The target was a bacterial bulb-type lectin domain-containing protein.

Its sequence: MSLPFTLPPVVPSENDRLHPGQSLQPGQYIDSANGQYRFIYQQDGNLVLYRGSHPLWAAASNGPTGHCIMQEDGNLVIYVNNTPIWASGTNGHPMGTLVMQNDGNAVIYGAVWASNTVQA

The starting minibinder: MRVLTIDEAVELYRREGMRGFENISVRDDKGELIQVLPLPSAPPAPPTDADVAEFERILREHFAAL

Nothing here was measured in an experiment; the structures and the effects on binding were all computational predictions.

The first mutant changed the binder's Ile34 to Tyr and Gln35 to Glu, both in its third strand. Ile34 only grazed target Tyr109, Gly110 and Ala111, while Gln35 hydrogen-bonded to target His93 and, through its backbone, to Gly110. It seemed that the pair left predicted affinity about where it was. Tyr34 settled against Ala111 and Glu35 kept the glutamine's contacts, but binder Glu61 lost its salt bridge to target Arg17, and binder His62 left target Thr97 and Tyr109. Gains and losses may have cancelled, and the starting design stayed the running best.

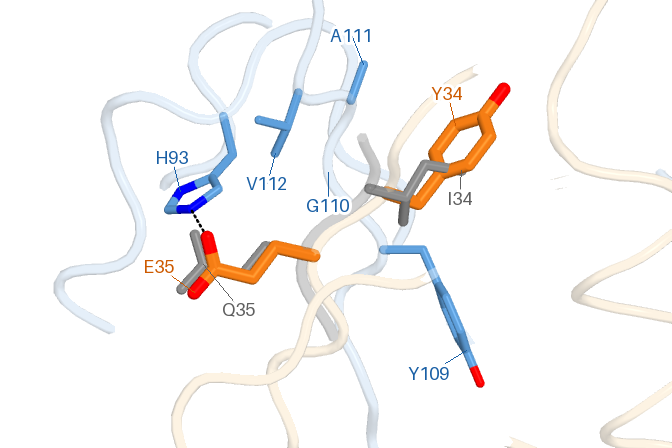
Ile34 to Tyr and Gln35 to Glu near target His93 and Ala111, with old side chains gray, new ones orange and target residues blue. Only one of the repeated predictions is pictured each time, with dashes for its possible hydrogen bonds; some don't hold up in repeat predictions, and the text doesn't count them.

Next came Tyr13 to Ile, in the first helix, and Ala42 to Lys, in a loop. Tyr13 had hydrogen-bonded to target Asp103, and Ala42 had rested on target Leu56. The predicted consequence for complex formation was a large loss. The binder could no longer be placed reliably. Isoleucine has no hydroxyl to offer an aspartate, and lysine brought a charge toward a leucine, so either could have been responsible.

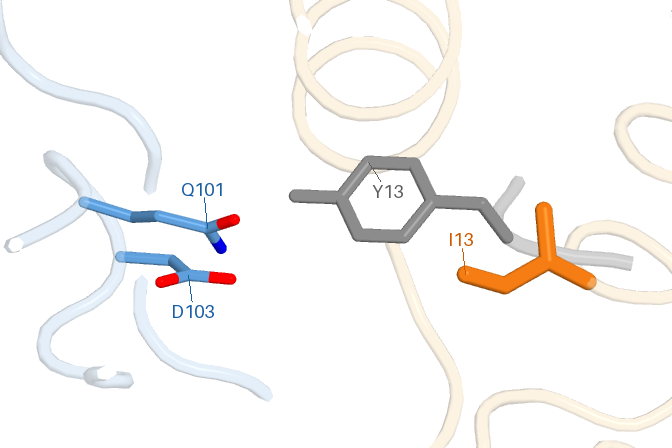
Tyr13 to Ile beside target Gln101 and Asp103.

The third mutant combined Met18 to Arg with Gly31 to Val. From its loop, Met18 lay against target Asn105 and Val107; Gly31, in the third strand, had no lasting contact. Owing to these mutations, the modelled complex weakened sharply, and no dependable binding mode emerged. A charged arginine probably suited Val107 poorly, though a branched valine in place of glycine might also have strained the binder's fold.

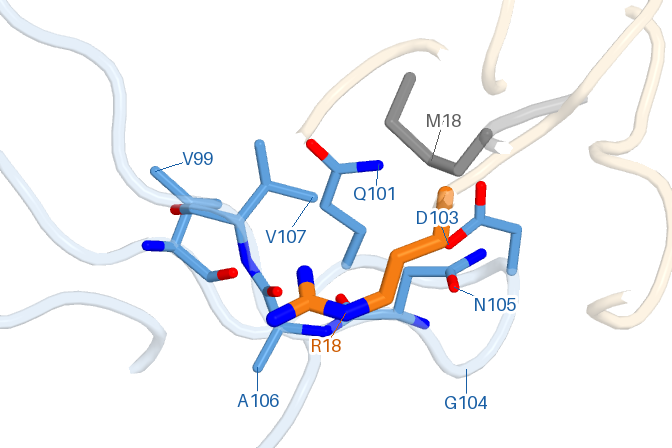
Met18 to Arg, laid onto the earlier pose, near target Asn105 and Val107.

Then two side chains were shortened, Ile34 to Ala and Leu39 to Val. Ile34 was marginal to the interface, whereas Leu39, just past the third strand, nestled against target Phe39, Ala106 and Ile108 and shared a backbone hydrogen bond with Ala106. Predicted affinity appeared to end up far lower, with no trustworthy structure of the complex. Valine may have been too short to reach that hydrophobic patch, although its effect was not separated from the alanine's.

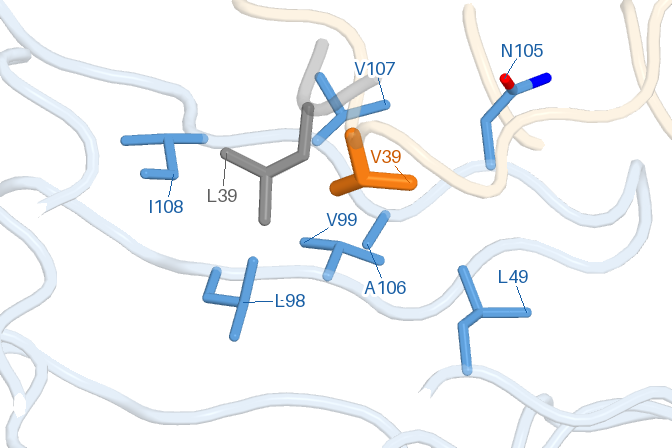
Leu39 to Val, superimposed on the earlier pose, with target Ala106 and Ile108.

Gly31 to Ala and Leu33 to Phe both fell in the third strand. Gly31 had no steady partner, while Leu33 met target Val112 through both packing and a backbone hydrogen bond. The computed effect on complex formation: no real difference, so neither was kept. Ala31 stayed clear of the target, and Phe33 preserved both contacts. Presumably another large hydrophobic side chain could cover the valine just as well while the backbones stayed paired.

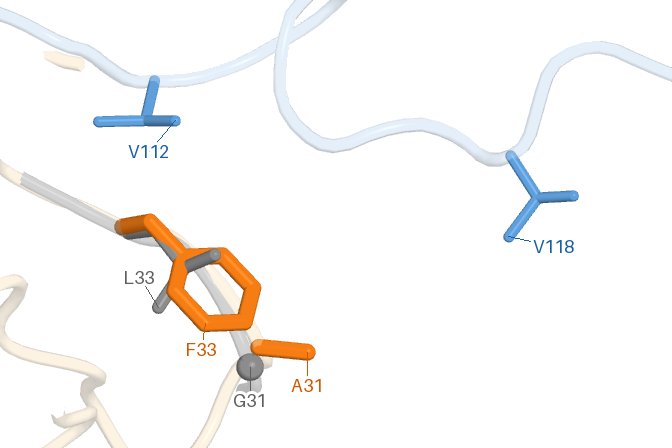
Gly31 to Ala and Leu33 to Phe, with target Val112 and Val118.

The sixth mutant carried Pro40 to Glu and His62 to Arg. The backbone of Pro40, in a loop, hydrogen-bonded to target Trp57, and His62, in the second helix, leaned on target Thr97 and Tyr109. With these changes, the predicted complex became much weaker and its geometry uncertain. Losing proline may have loosened the loop, or a long, charged arginine may have fitted poorly where the compact ring had been.

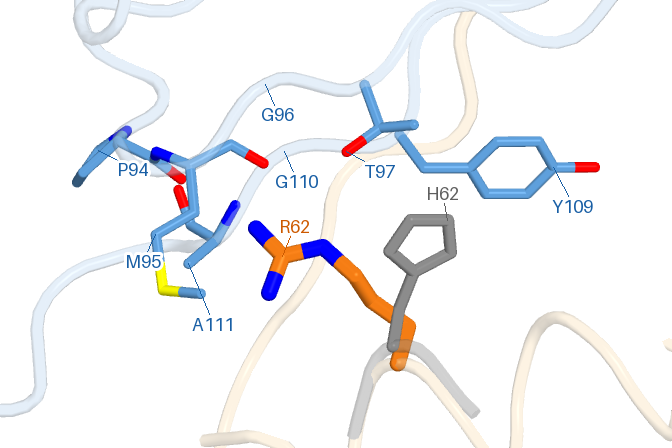
His62 to Arg, placed on the earlier pose, near target Thr97 and Tyr109.

Leu39 to Asp came with Ser41 to Ala, in the same loop. Leu39 occupied the hydrophobic patch around target Phe39, and Ser41 hydrogen-bonded to target Asn105. The pair seemed to leave expected affinity far lower. There was no reliable pose to inspect, but burying a carboxylate among nonpolar groups is costly, which made the aspartate a likely culprit. Removing the serine hydroxyl could have contributed.

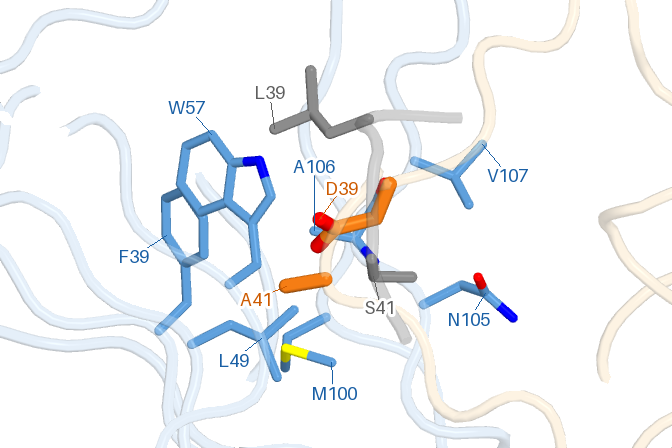
Leu39 to Asp and Ser41 to Ala, overlaid on the earlier pose, with target Phe39 and Asn105.

Another mutant paired Met18 to Gly with Phe55 to Trp. Met18 covered target Asn105 and Val107, and Phe55, in the second helix, pressed against target Tyr109. For complex formation, the prediction was a heavy loss, without a settled arrangement of the two chains. Glycine left no side chain to cover Val107, and the larger tryptophan may have crowded the residues gathered around Tyr109.

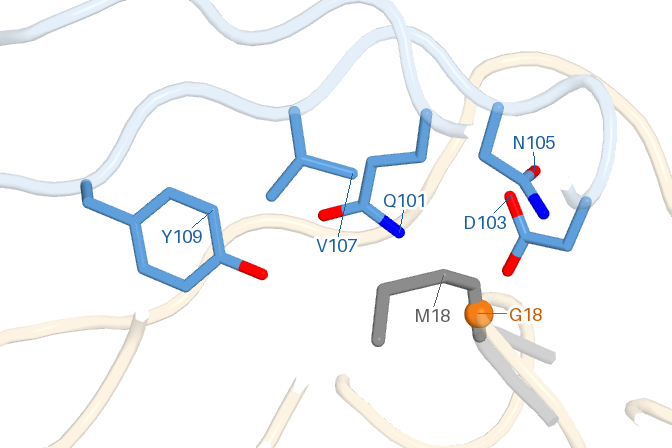
Met18 to Gly, set on the earlier pose, opposite target Asn105 and Val107.

The ninth mutant took Ile34 to Asn and Ser41 to Phe. Ile34 skimmed the target around Gly110, and Ser41 had its hydrogen bond to target Asn105. As a result of the two mutations, the computed complex weakened greatly and could not be modelled with confidence. Perhaps asparagine supported the strand less well than isoleucine, or a bulky ring did not fit the serine's small polar site.

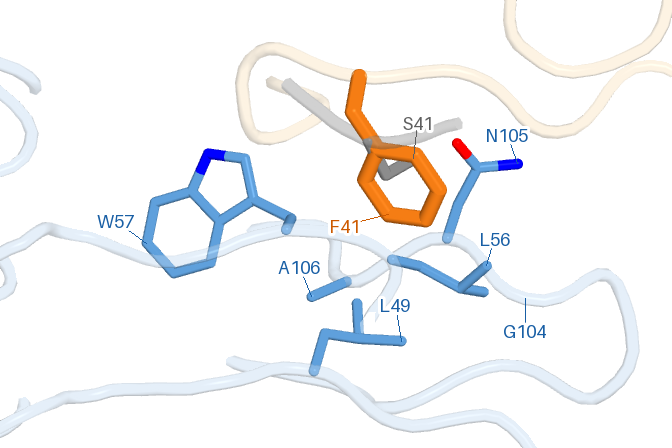
Ser41 to Phe among target Leu56, Trp57 and Asn105.

In the second helix, Glu54 to Pro was tried with Leu59 to Tyr. Glu54 sat near the like charge of target Asp16, and Leu59 touched target Tyr109. Affinity, as predicted, came out far lower, and the binder's position was unresolved. Any relief from charge repulsion was apparently outweighed, perhaps because proline disrupted the helix or because tyrosine was too bulky for the leucine's place.

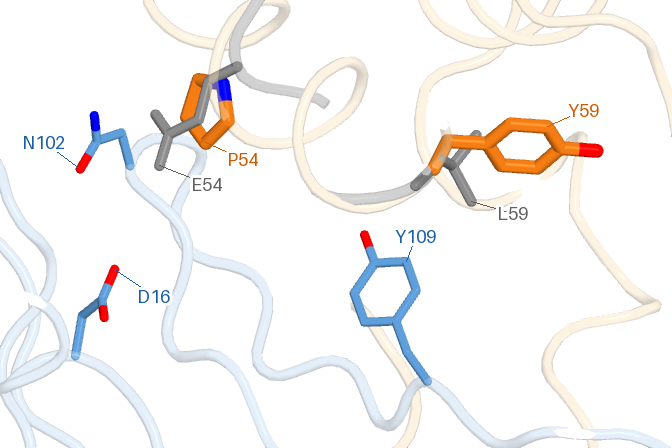
Glu54 to Pro and Leu59 to Tyr, laid onto the earlier pose, with target Asp16 and Tyr109.

Still on the starting design, the next mutant made the changes Asp28 to Asn and Gln35 to Glu. Asp28, in the second strand, had no stable target contact; Gln35 engaged target His93 and Gly110. The predicted consequence for complex formation was a gain, and this became the running best. Asn28 remained off the interface and Glu35 kept the same partners, so the contacts did not explain it. Glutamate might have suited the histidine, but it had brought no net gain alongside Tyr34, and neither mutation was tested alone.

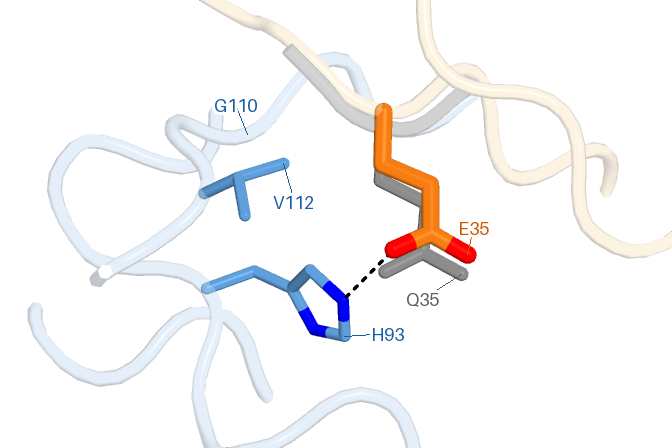
Gln35 to Glu with target His93, Gly110 and Val112.

With Asn28 and Glu35 carried forward, Met18 to Phe was joined by Pro38 to Phe. Met18 still lay on target Asn105 and Val107, while Pro38, ending the third strand, brushed target Ala106 and Val107. Owing to this pair, the modelled complex weakened severely, leaving no credible pose. A rigid ring may not have fitted where flexible methionine did, or the proline may have been needed to shape the strand's exit.

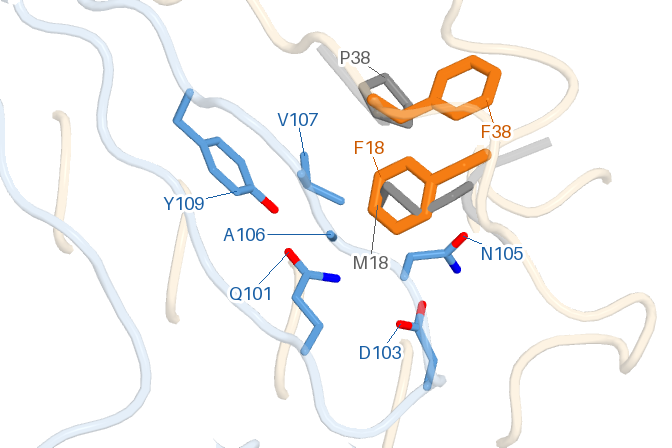
Met18 to Phe and Pro38 to Phe near target Asn105, Ala106 and Val107.

The thirteenth mutant had Ala42 to Ser and Leu59 to Met, at residues that rested on target Leu56 and Tyr109, respectively. It seemed that these left predicted affinity lower, and they were set aside. Ser42 only just reached Leu56, while Met59 still lay against Tyr109. The cost could have come from the thinner loop contact or from methionine fitting less snugly than branched leucine.

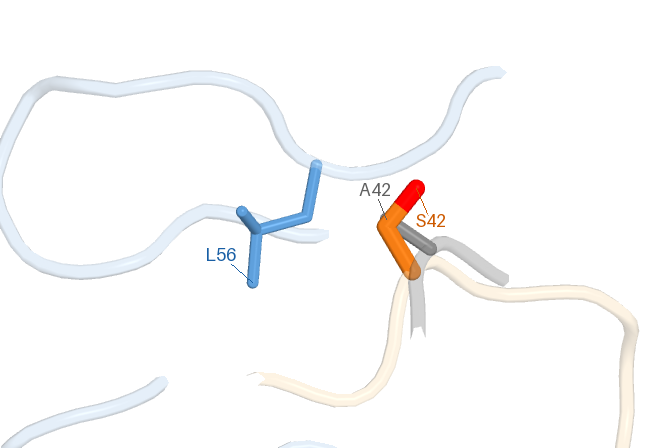
Ala42 to Ser next to target Leu56.

Ile34 to Val and Leu59 to Ala trimmed one residue that skirted target Tyr109 through Val112 and another that sat on Tyr109. The computed result for complex formation: a large loss. Ala59 no longer held any steady contact, although Val34 and binder Phe63 both now leaned on Tyr109. Those new contacts apparently could not stand in for the leucine.

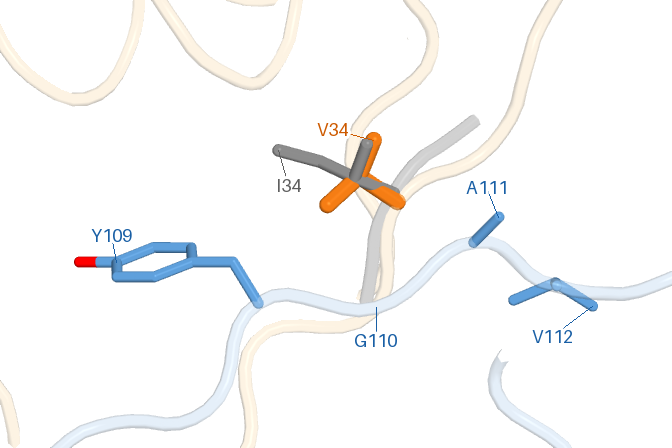
Ile34 to Val alongside target Tyr109 through Val112.

Then came Val3 to Trp and Met18 to Gln. Val3, in the first strand, made no regular contact with the target, and Met18 spanned target Asn105 and Val107. With both in place, the predicted complex was far weaker. Gln18 lay against Asn105 and hydrogen-bonded to it but lost Val107; Trp3 found no partner, and binder Glu35 picked up target Val112. A polar bond may have been a poor trade for hydrophobic cover, though tryptophan could also have disturbed the fold.

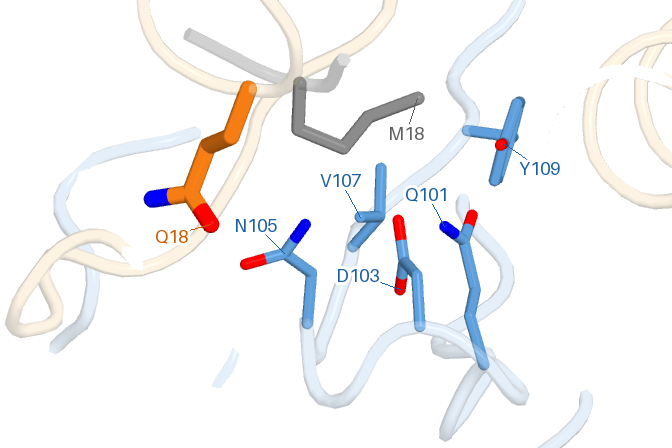
Met18 to Gln facing target Asn105 and Val107.

In the sixteenth mutant, Ile34 to Val accompanied His62 to Lys. Ile34 touched the target only lightly, and His62 lay across target Thr97 and Tyr109. The two appeared to leave computed affinity much lower, with no convincing placement of the binder. As with arginine earlier, a flexible cation may have been a poor substitute for the histidine ring, but the valine could not be cleared of blame.

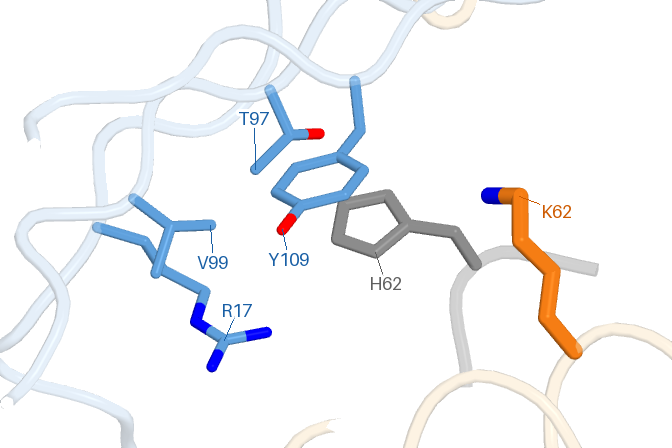
His62 to Lys, superimposed on the earlier pose, with target Thr97 and Tyr109.

Tyr13 to Gly and Glu61 to Val altered one residue in each helix. Tyr13 supplied the hydrogen bond to target Asp103, and Glu61 the salt bridge to target Arg17. The expected effect on complex formation was a steep loss, and the docking was uncertain. Neither new residue could make those side-chain interactions, and both tend to favor helices less, so lost contacts and a less stable fold were both plausible causes.

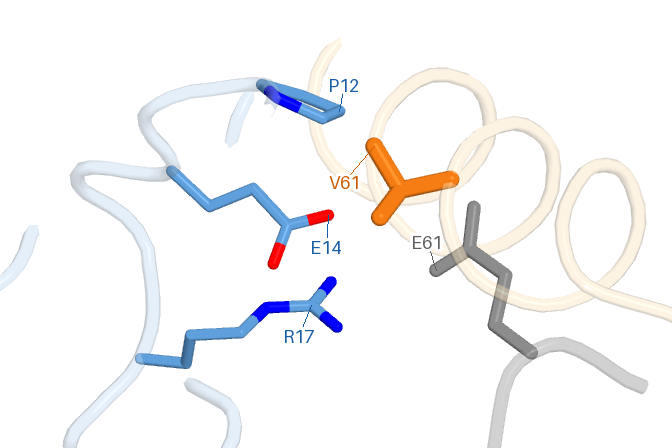
Glu61 to Val, placed on the earlier pose, near target Glu14 and Arg17.

Ile58 to Thr and Leu59 to His changed neighbors in the second helix. Both had pressed on target Tyr109, with Ile58 also reaching target Gln101. Because of these mutations, the modelled complex weakened drastically and had no well-defined pose. More polar side chains probably spoiled the hydrophobic face that the helix presented to the tyrosine ring.

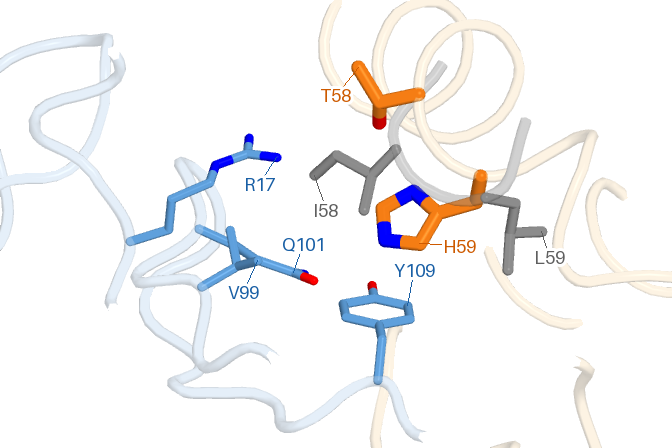
Ile58 to Thr and Leu59 to His, overlaid on the earlier pose, with target Val99, Gln101 and Tyr109.

The nineteenth mutant combined Ser25 to Ala with Ala42 to Ser. Ser25, in the second strand, grazed target Val112, and Ala42 rested on target Leu56. It seemed that the pair left predicted affinity higher, and both joined the running best. Neither new residue kept a steady target contact, so the contacts offered no explanation; an effect within the binder was possible. Since Ser42 was tolerated here, Met59 became the likelier cause of the thirteenth mutant's decline.

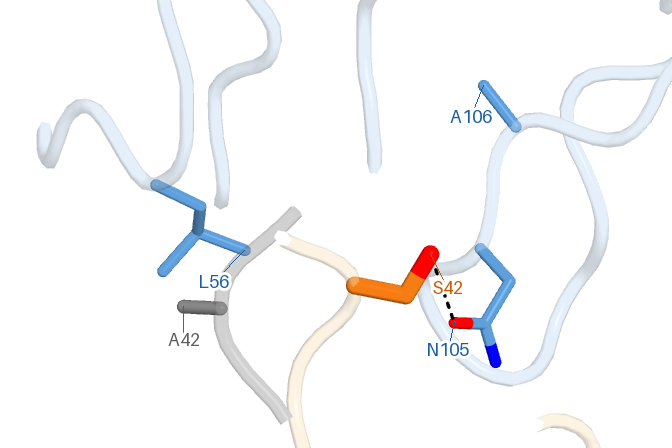
Ala42 to Ser with target Leu56, Asn105 and Ala106.

That mutant was the best design overall, and was predicted to bind far better than the start, with a confidently modelled interface. It carried Ser25 to Ala, Asp28 to Asn, Gln35 to Glu and Ala42 to Ser.

Its sequence: MRVLTIDEAVELYRREGMRGFENIAVRNDKGELIEVLPLPSSPPAPPTDADVAEFERILREHFAAL

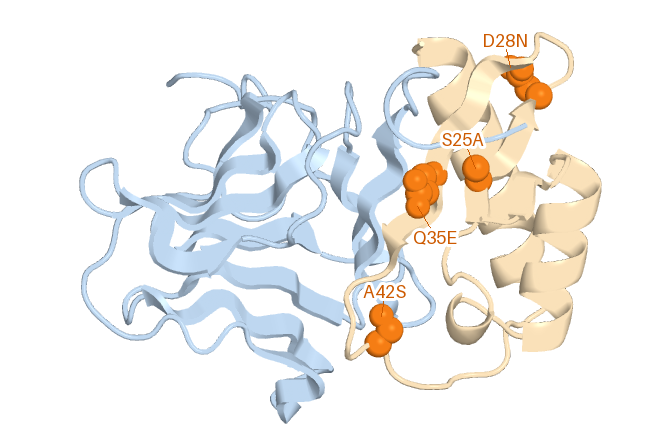
The whole final complex, with the target pale blue, the binder pale orange and the side chains that differ from the start as orange spheres.

So what did this target want from a binder? The predictions favored, first, an extended stretch paired with the target's backbone, with binder residues 33, 35, 37 and 39 hydrogen-bonded to target Val112, Gly110, Ile108 and Ala106. Along it, they favored a large hydrophobic residue at 33, Glu or Gln at 35 facing target His93, and leucine at 39 against target Phe39. Binder Leu37, never varied, covered target Thr90, His93 and Ile108.

Second, they favored a largely hydrophobic cradle for target Tyr109, built from binder Ile34, Val36, Phe55, Ile58, Leu59 and His62. Around it, the best design kept Met18 on target Asn105 and Val107, Tyr13 bonded to target Asp103, and Glu61 paired with target Arg17, while Leu66 reached target Met95. The starting contacts of binder residues 40 to 42 were absent by the end and appeared dispensable.

The predictions disfavored mutants that replaced Met18 or Leu59, shortened or charged Leu39, put Arg or Lys at 62, or removed Tyr13, although every such change came with a second mutation that may have shared the blame. The predicted gains came from conservative changes that left the paired strand and the hydrophobic core of the interface in place.